# Nanobody variants against a Paenibacillus PepSY domain-containing protein

A glutamate on a strand of the target, a PepSY domain-containing protein from Paenibacillus, marked the spot where CDR2 and CDR3 of the starting nanobody converged. All structures and binding effects described here were computed, and none was measured.

Target sequence: MKQPAEEQRQAEADKAMAVGTQYFKEKYGLEVDWTRHEFQPEYVSDYLALYGNVHGKPDQEVYAQVDYKTFEVISTVRPEE

Starting nanobody: EVQLVESGGGLVQPGGSLTLSCAASGFTVSSYSMAWYRQAPGKKRELVAGITRSGRRYYADSVKGRFTISRDNAKNSVYLQMNSLRAEDTAVYYCAASDTDSLRPNFIDYWGQGTLVTVSS

Here is the predicted structure of the unmutated complex.
């Protein structure tokens, strides 16, 4: 069974978002909603950028980078407070 | 014309400190969200710290407790105080500005040219 390249990228994005959600919950005790993701140019990195907010607080943005080959959380940015 | 000019980069030993400055012209920093991004060789540009125009501050978790962003409206400038520097902080640091309350890259209107920070023994 073959998946088109767009279905592969969507599957990678879904998994990265799930990993990011679990990471924020386990490490920071935060529930987050991911609202946008961006794949980086392939020649630069294997990272997928995740942008979202703390659940119920759309003005409290959160940021993550997830390696989409290993699904390792590389970096996170959170609001102070 | 809008300009963002970063300064203060240089070579520093691990554990050292640097203060980066971003002088803005063509707009008032208090009306904009201001951020520091960095780009290490072979990596994408990443958000390091920011202060939104509503006053909310953001830090990458890798720098929290070590870096402090501040804004000086009288000098129309933004600063990044970097303490306890590590080799992984080596990057070109870019000042960025948005006329929204977001620091996401797709909302950045202006980027500076960058200032190099090298942390090496």
């Amino acid at each position: 069974m073959k998946q088109p390249a767009e279905e592969q990228r969507q599957a990678e994005a879904d998994k990265a978002m799930a990993v990011g959600t679990q990471y924020f919950k386990e490490k920071y005790g935060l529930e987050v909603d991911w609202t946008r993701h961006e794949f980086q140019p392939e020649y630069v990195s294997d990272y997928l950028a995740l942008y979202g907010n703390v659940h119920g607080k759309p003005d409290q943005e959160v940021y993550a980078q997830v390696d989409y080959k290993t699904f390792e959380v590389i970096s996170t940015v959170r609001p102070e407070e | 014309e809008v300009q963002l000019v970063e300064s203060g980069g240089g070579l520093v030993q691990p554990g050292g400190s640097l203060t980066l400055s971003c002088a803005a012209s063509g707009f008032t920093v208090s009306s904009y969200s201001m951020a520091w991004y960095r780009q290490a060789p072979g990596k994408k540009r990443e958000l390091v710290a920011g202060i939104t125009r509503s006053g909310r501050r953001y830090y990458a978790d890798s720098v929290k407790g070590r870096f402090t962003i501040s804004r000086d409206n009288a000098k129309n400038s933004v600063y990044l105080q970097m303490n306890s520097l590590r080799a992984e902080d080596t990057a070109v640091y870019y000042c960025a500005a948005s006329d929204t309350d977001s620091l996401r890259p797709n909302f950045i209107d202006y980027w500076g040219q960058g200032t190099l920070v090298t942390v090496s023994s």

That glutamate was target Glu61, with each chain numbered sequentially and no antibody scheme applied. The binder's CDR2 lay along target Val77 to Glu81, while CDR3 reached across target Tyr51 toward Arg36. Each variant carried substitutions in the template, meaning the best nanobody up to that point.

## CDR2 and CDR3 around target Glu61

Y58M replaced a CDR2 tyrosine that hydrogen-bonded to the backbone of target Asp59 and Glu61 and rested against Glu61, Tyr63, Val77, Arg78 and Pro79. The variant ranked far worse than the starting design. It could not be placed reliably on the target, so its contacts were unknown. A flexible methionine may have been a poor stand-in for the ring and its hydroxyl.

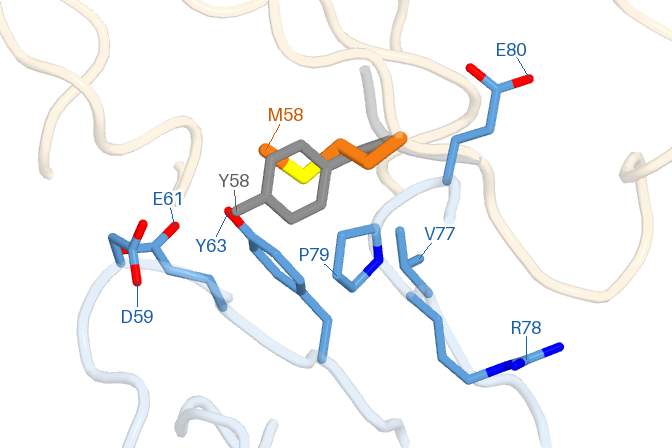
Y58M is overlaid on the template's pose, with the old side chain in gray, the new one in orange and target residues, including Asp59, Glu61 and Tyr63, in blue. In every panel, a dashed line is a polar contact in that particular model; a bond that most other predictions lack is treated as absent in the text.

Y58R/Y59A/L103W changed the same tyrosine, its neighbor Tyr59 and CDR3 Leu103. Tyr59 had shared a backbone hydrogen bond with target Arg78 and leaned on Glu80, whereas Leu103 only grazed target Glu61 and Tyr63. Predicted binding was greatly reduced. No dependable model of the complex emerged, and the loss could not be assigned to any one substitution.

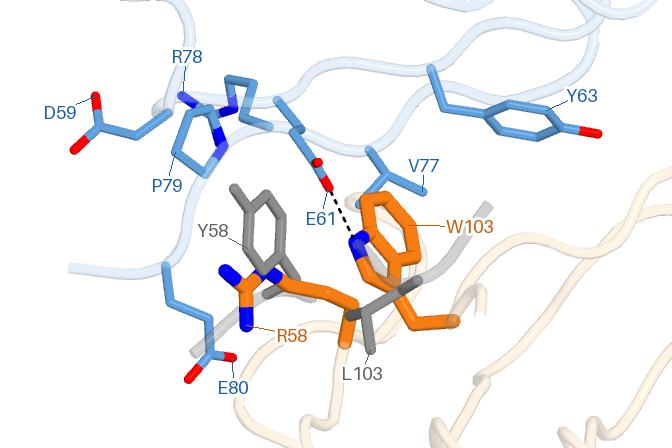
Y58R and L103W are shown with target residues including Glu61, Tyr63 and Arg78.

## CDR3 near target Tyr51 and Arg36, and CDR2 near Asp59

P105Q exchanged the CDR3 proline that sat against target Tyr51. This variant underperformed the template in silico by a wide margin, and its position on the target was uncertain. Because proline restricts the backbone, glutamine may have loosened the shape of the loop.

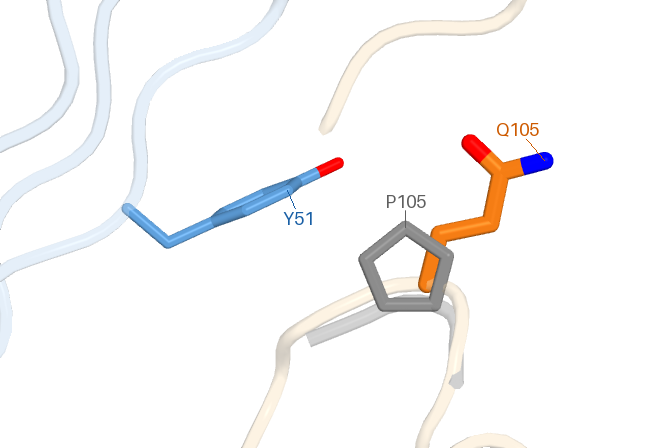
P105Q is superimposed on the template's pose beside target Tyr51.

N106G removed the side chain of CDR3 Asn106, which had touched target Arg36. The result ranked far worse, with no trustworthy binding geometry. Both the missing side chain and the added backbone freedom of glycine were plausible causes.

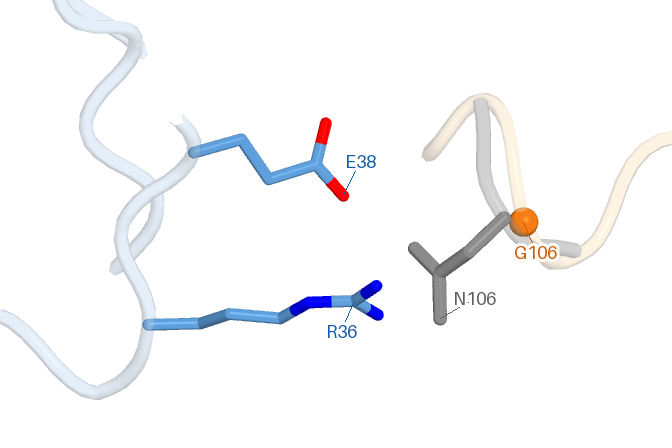
N106G is shown with target Arg36 and Glu38.

R56I/R104L/N106G combined that glycine with the replacement of two arginines. CDR2 Arg56 had formed salt bridges with target Asp59 and Glu81. CDR3 Arg104 had paired with target Glu61, lain against Tyr51 and Tyr63, and hydrogen-bonded to Thr35 and the Gly52 backbone. The variant was expected to be a much weaker binder, and its contacts could not be established. Since N106G alone had been very costly, this said little about either arginine.

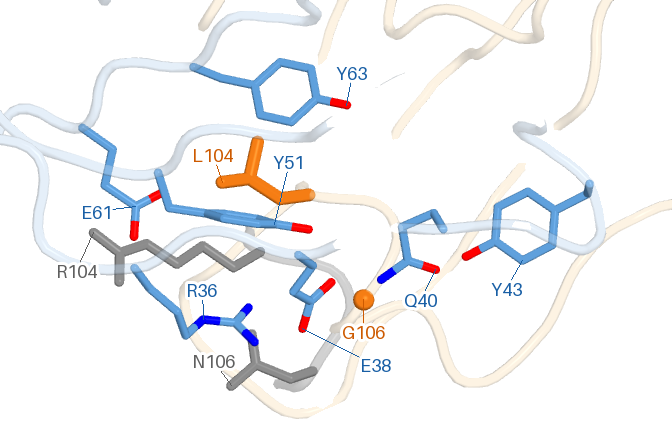
R104L and N106G appear among target residues including Arg36, Tyr51, Glu61 and Tyr63.

N106S put a shorter polar residue in place of the asparagine next to target Arg36. Predicted binding was reduced, though less severely than with glycine. Ser106 lost the Arg36 contact and only brushed target Glu38, suggesting that this position benefited from a longer reach.

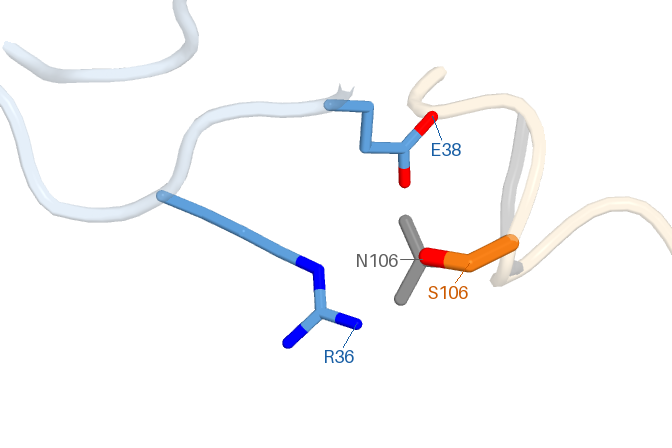
N106S is drawn next to target Arg36 and Glu38.

R56N altered only the CDR2 arginine, which touched target Gln60 and Pro79 in addition to pairing with Asp59 and Glu81. It ranked far below the starting design, which remained the template. The modelled complex was too uncertain to interpret, but asparagine probably gave up the salt bridges without offering anything in return.

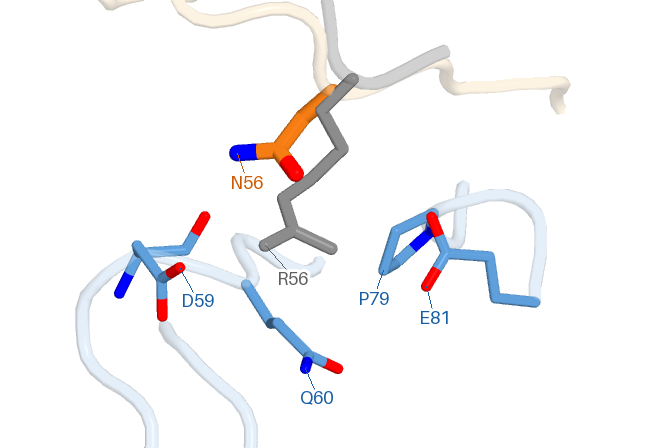
R56N is overlaid on the template's pose near target Asp59, Gln60, Pro79 and Glu81.

## Binder position 104 and the surrounding loop contacts

R104Q neutralized the CDR3 arginine that formed a salt bridge with target Glu61 and hydrogen bonds with Thr35 and Gly52. The variant outperformed the starting design in silico and became the template. Gln104 hydrogen-bonded to Glu61, stayed against target Tyr51 and Tyr63, and kept its backbone bond to Tyr63. The Thr35 and Gly52 bonds disappeared, as did the packing of framework Asp61 against target Thr76. A long, neutral polar side chain apparently sufficed here, although the contacts did not explain the gain.

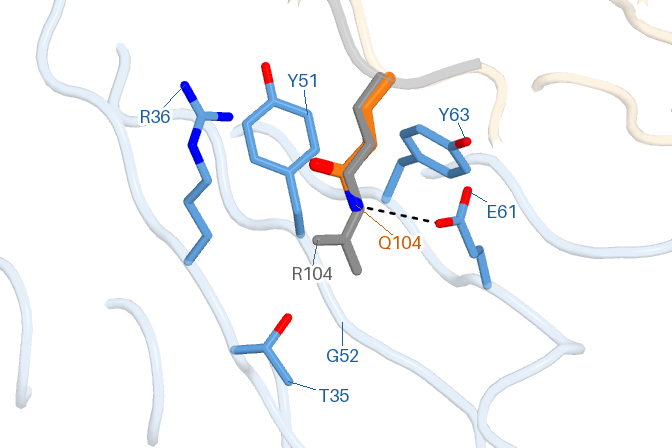
R104Q is shown with target residues including Thr35, Tyr51, Glu61 and Tyr63.

R56I/Q104R/N106W replaced the arginine paired with target Asp59, reverted the glutamine bonded to target Glu61, and enlarged the residue beside target Arg36. Predicted binding improved, and all three substitutions were carried forward. Ile56 only skimmed target Asp59 and Pro79, while Arg104 recovered the Glu61 salt bridge and bonded to target Asn53 and the Gly52 backbone. Trp106 lay against both Arg36 and Tyr51 of the target. An indole suits arginine and aromatic neighbors, but this variant did not isolate its contribution.

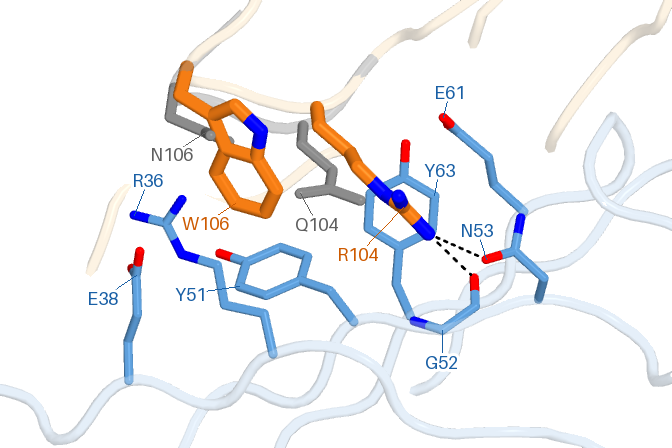
Q104R and N106W are drawn with target residues including Arg36, Tyr51, Asn53 and Glu61.

R104S shortened the restored arginine, which spanned target Tyr51, Gly52, Asn53, Glu61 and Tyr63. Against the new template, it ranked far worse. Ser104 retained only the Tyr51 contact and the backbone bond to Tyr63. Unlike arginine or glutamine, serine was probably too short to engage Glu61.

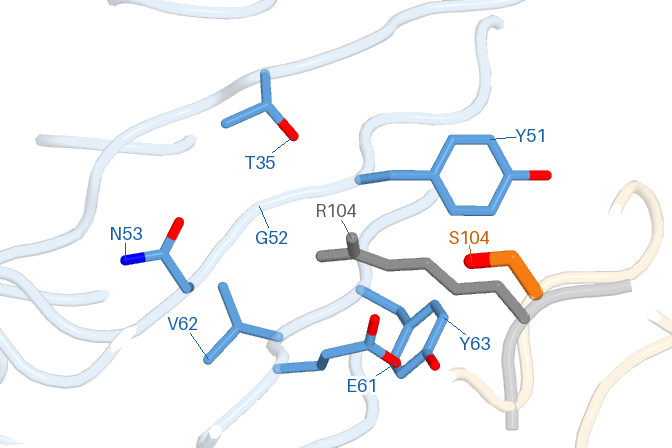
R104S appears with target residues including Tyr51, Gly52, Glu61 and Tyr63.

## Binder position 58 and the flanking contacts

I56T/Y58M/W106E changed the isoleucine near target Pro79, the tyrosine bonded to the backbone of target Asp59 and Glu61, and the tryptophan on target Arg36 and Tyr51. Predicted binding fell sharply. Thr56 touched Pro79, and Met58 kept much of the tyrosine's packing but not its hydrogen bonds. Glu106 formed a salt bridge with Arg36, yet lost Tyr51 and sat near the negative charge of target Glu38. Binder Arg57 also lost its salt bridge to target Glu80. Any of these changes could have contributed.

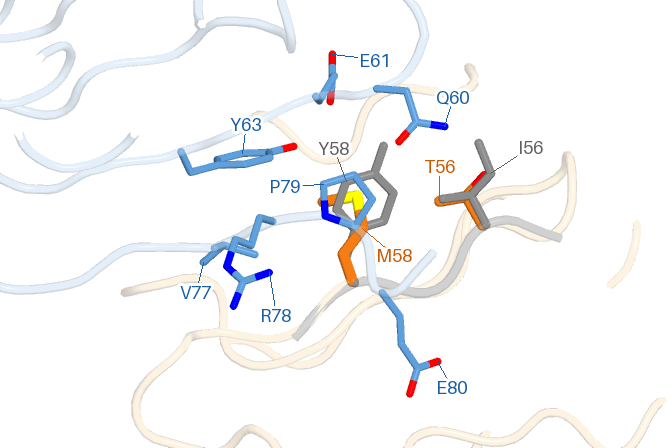
Y58M and I56T are shown with target residues including Glu61, Tyr63, Val77 and Pro79.

Y58S removed the ring that lay against target Glu61, Tyr63 and Val77 to Pro79, leaving a small polar side chain. The variant was expected to be a stronger binder and became the template. Ser58 made only glancing contacts, but binder Ile56, Asp61 and Lys64 settled against target Pro79, Ser75 and Arg78, respectively. Binder Leu47 and the Arg104 backbone lost contacts with target Tyr63, and Pro105 left target Tyr51. A small residue may have let the nanobody reseat in a way that methionine did not, although methionine was tested in other templates.

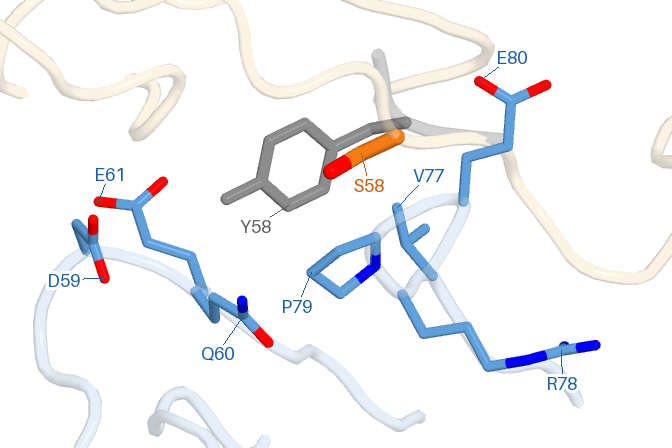
Y58S is drawn with target residues including Asp59, Glu61 and Val77 to Glu80.

## CDR3 across the target strands and CDR2 beside Glu80

Y59F/S102N/R104Q altered the tyrosine alongside target Arg78 and Glu80, together with two CDR3 partners of target Glu61: the hydrogen-bonded Ser102 and the salt-bridged Arg104. The combination underperformed heavily in silico and gave no reliable placement. R104Q had helped in an earlier template, so either the accompanying substitutions or the changed surroundings presumably made the difference.

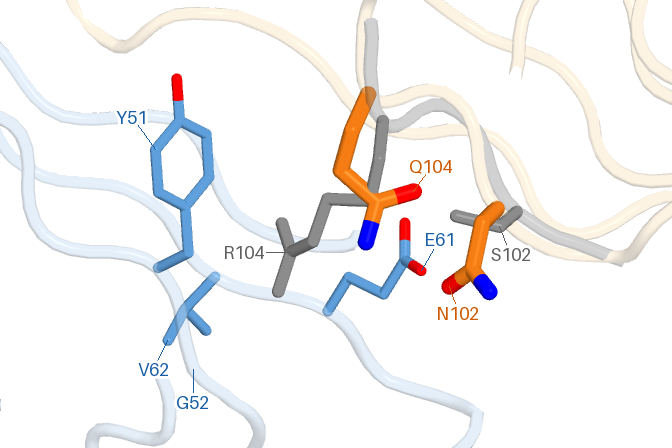
R104Q and S102N are superimposed on the template's pose with target Tyr51, Gly52, Glu61 and Val62.

W106D put a short acidic residue where tryptophan covered target Arg36 and Tyr51. It ranked far worse. Asp106 formed a salt bridge with Arg36 but lost the packing against both residues. Framework Asp61 also shifted, from target Ser75 and Thr76 to salt bridges with Lys27 and Arg78. Charge pairing seemed a poor replacement for a broad aromatic surface.

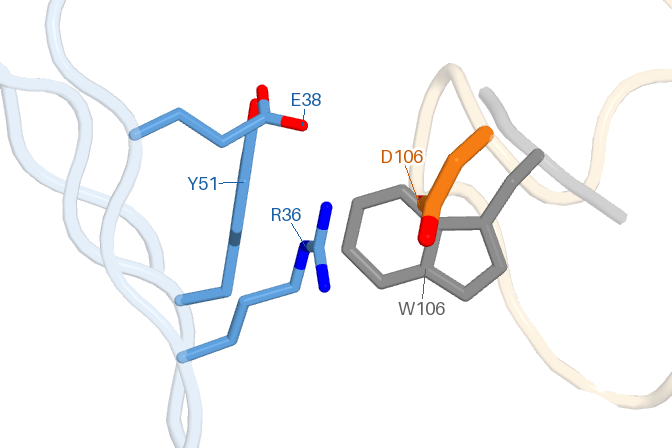
W106D is shown beside target Arg36, Glu38 and Tyr51.

W106S exchanged the same tryptophan for a small, neutral residue. A much weaker binder was predicted. Ser106 held no consistent contact, Arg104 lost its bond to the target Gly52 backbone, and framework Asp61 moved toward target Lys27 and Tyr28. With no charge introduced, this result pointed to the loss of the indole itself as the likely cause.

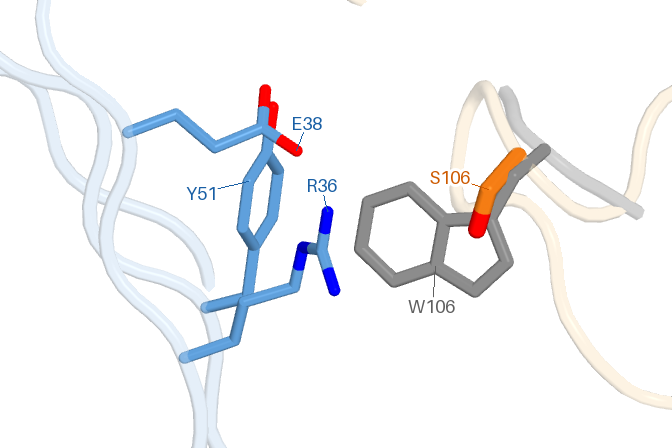
W106S appears with target Arg36, Glu38 and Tyr51.

S58Q/D101H/S102H enlarged the lightly engaged Ser58 and placed histidines in CDR3, where Asp101 had grazed target Asp59 and Glu61 and Ser102 had bonded to Glu61. Predicted binding was greatly reduced. Gln58 touched target Val77, His101 met Asp59, and His102 kept the Glu61 bond. Elsewhere, binder Leu47 and Ile56 came away from target Val77 and Pro79. The added bulk may have disturbed the fit, though no single substitution could be blamed.

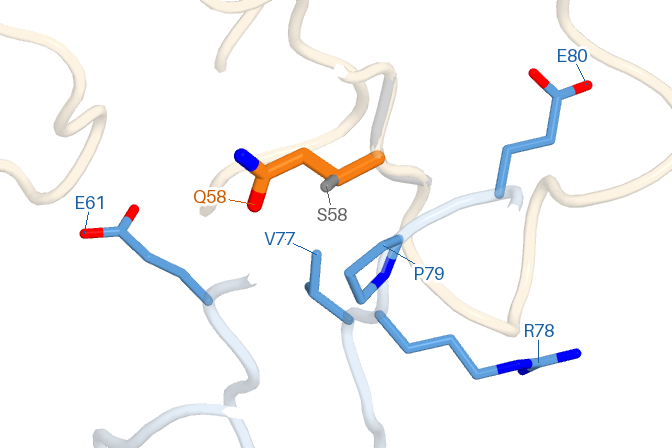
S58Q is drawn with target Glu61 and Val77 to Glu80.

Y59F removed only the hydroxyl of the tyrosine that rested on target Glu80 and bonded through its backbone to Arg78. Predicted binding was essentially unchanged, and the template was kept. Phe59 preserved both contacts, so the hydroxyl appeared dispensable. This also suggested that the loss with Y59F/S102N/R104Q arose mainly in CDR3.

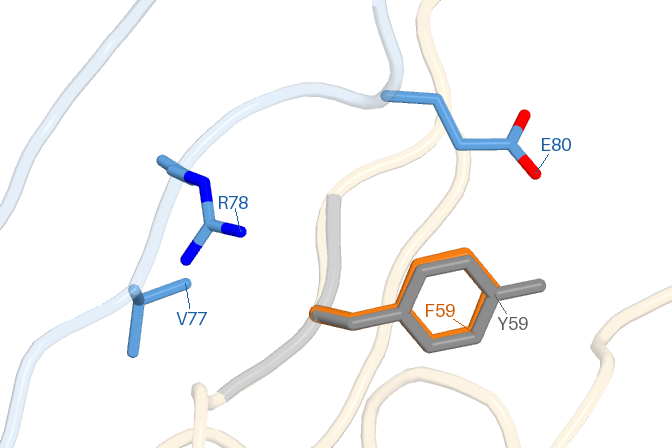
Y59F is shown with target Val77, Arg78 and Glu80.

## The whole interface

The best design carried R56I/Y58S/N106W, with position 104 back at its original arginine. It ranked far better than the starting nanobody, and its interface was modelled with confidence.

Final nanobody: EVQLVESGGGLVQPGGSLTLSCAASGFTVSSYSMAWYRQAPGKKRELVAGITRSGIRSYADSVKGRFTISRDNAKNSVYLQMNSLRAEDTAVYYCAASDTDSLRPWFIDYWGQGTLVTVSS

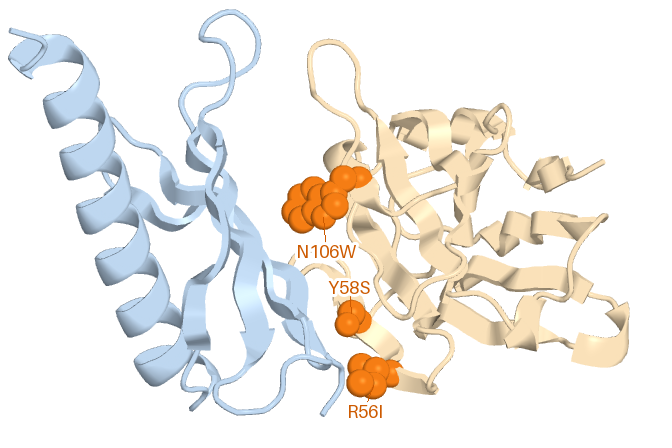
The final complex is shown with the target in pale blue, the binder in pale orange and the side chains that differ from the start as orange spheres.

In CDR3, the predictions favored tryptophan at position 106, lying against target Arg36 and Tyr51, over small or acidic residues. At 104 they favored a long polar side chain able to reach target Glu61: arginine in the final design, although glutamine ranked better in the starting one. Binder Ser102 and the Leu103 backbone also bonded to Glu61. Proline was preferred to glutamine at 105, possibly for loop shape.

In CDR2, the predictions favored serine at 58 over tyrosine in the later template, while every variant with methionine, arginine or glutamine there ranked far worse. Position 59 accepted tyrosine or phenylalanine. Isoleucine at 56 lay against target Asp59 and Pro79 but was never tested alone, whereas asparagine was disfavored. Backbone hydrogen bonds from binder Arg57, Tyr59 and framework Asp61 to target Glu80, Arg78 and Thr76, respectively, lined this side of the modelled interface.

Overall, the predictions favored designs that kept this backbone pairing, maintained polar contact with target Glu61 and covered target Arg36 and Tyr51 with an aromatic ring. They argued against shortening binder 104 or 106 to serine, placing glycine at 106, or trading the tryptophan for a salt bridge.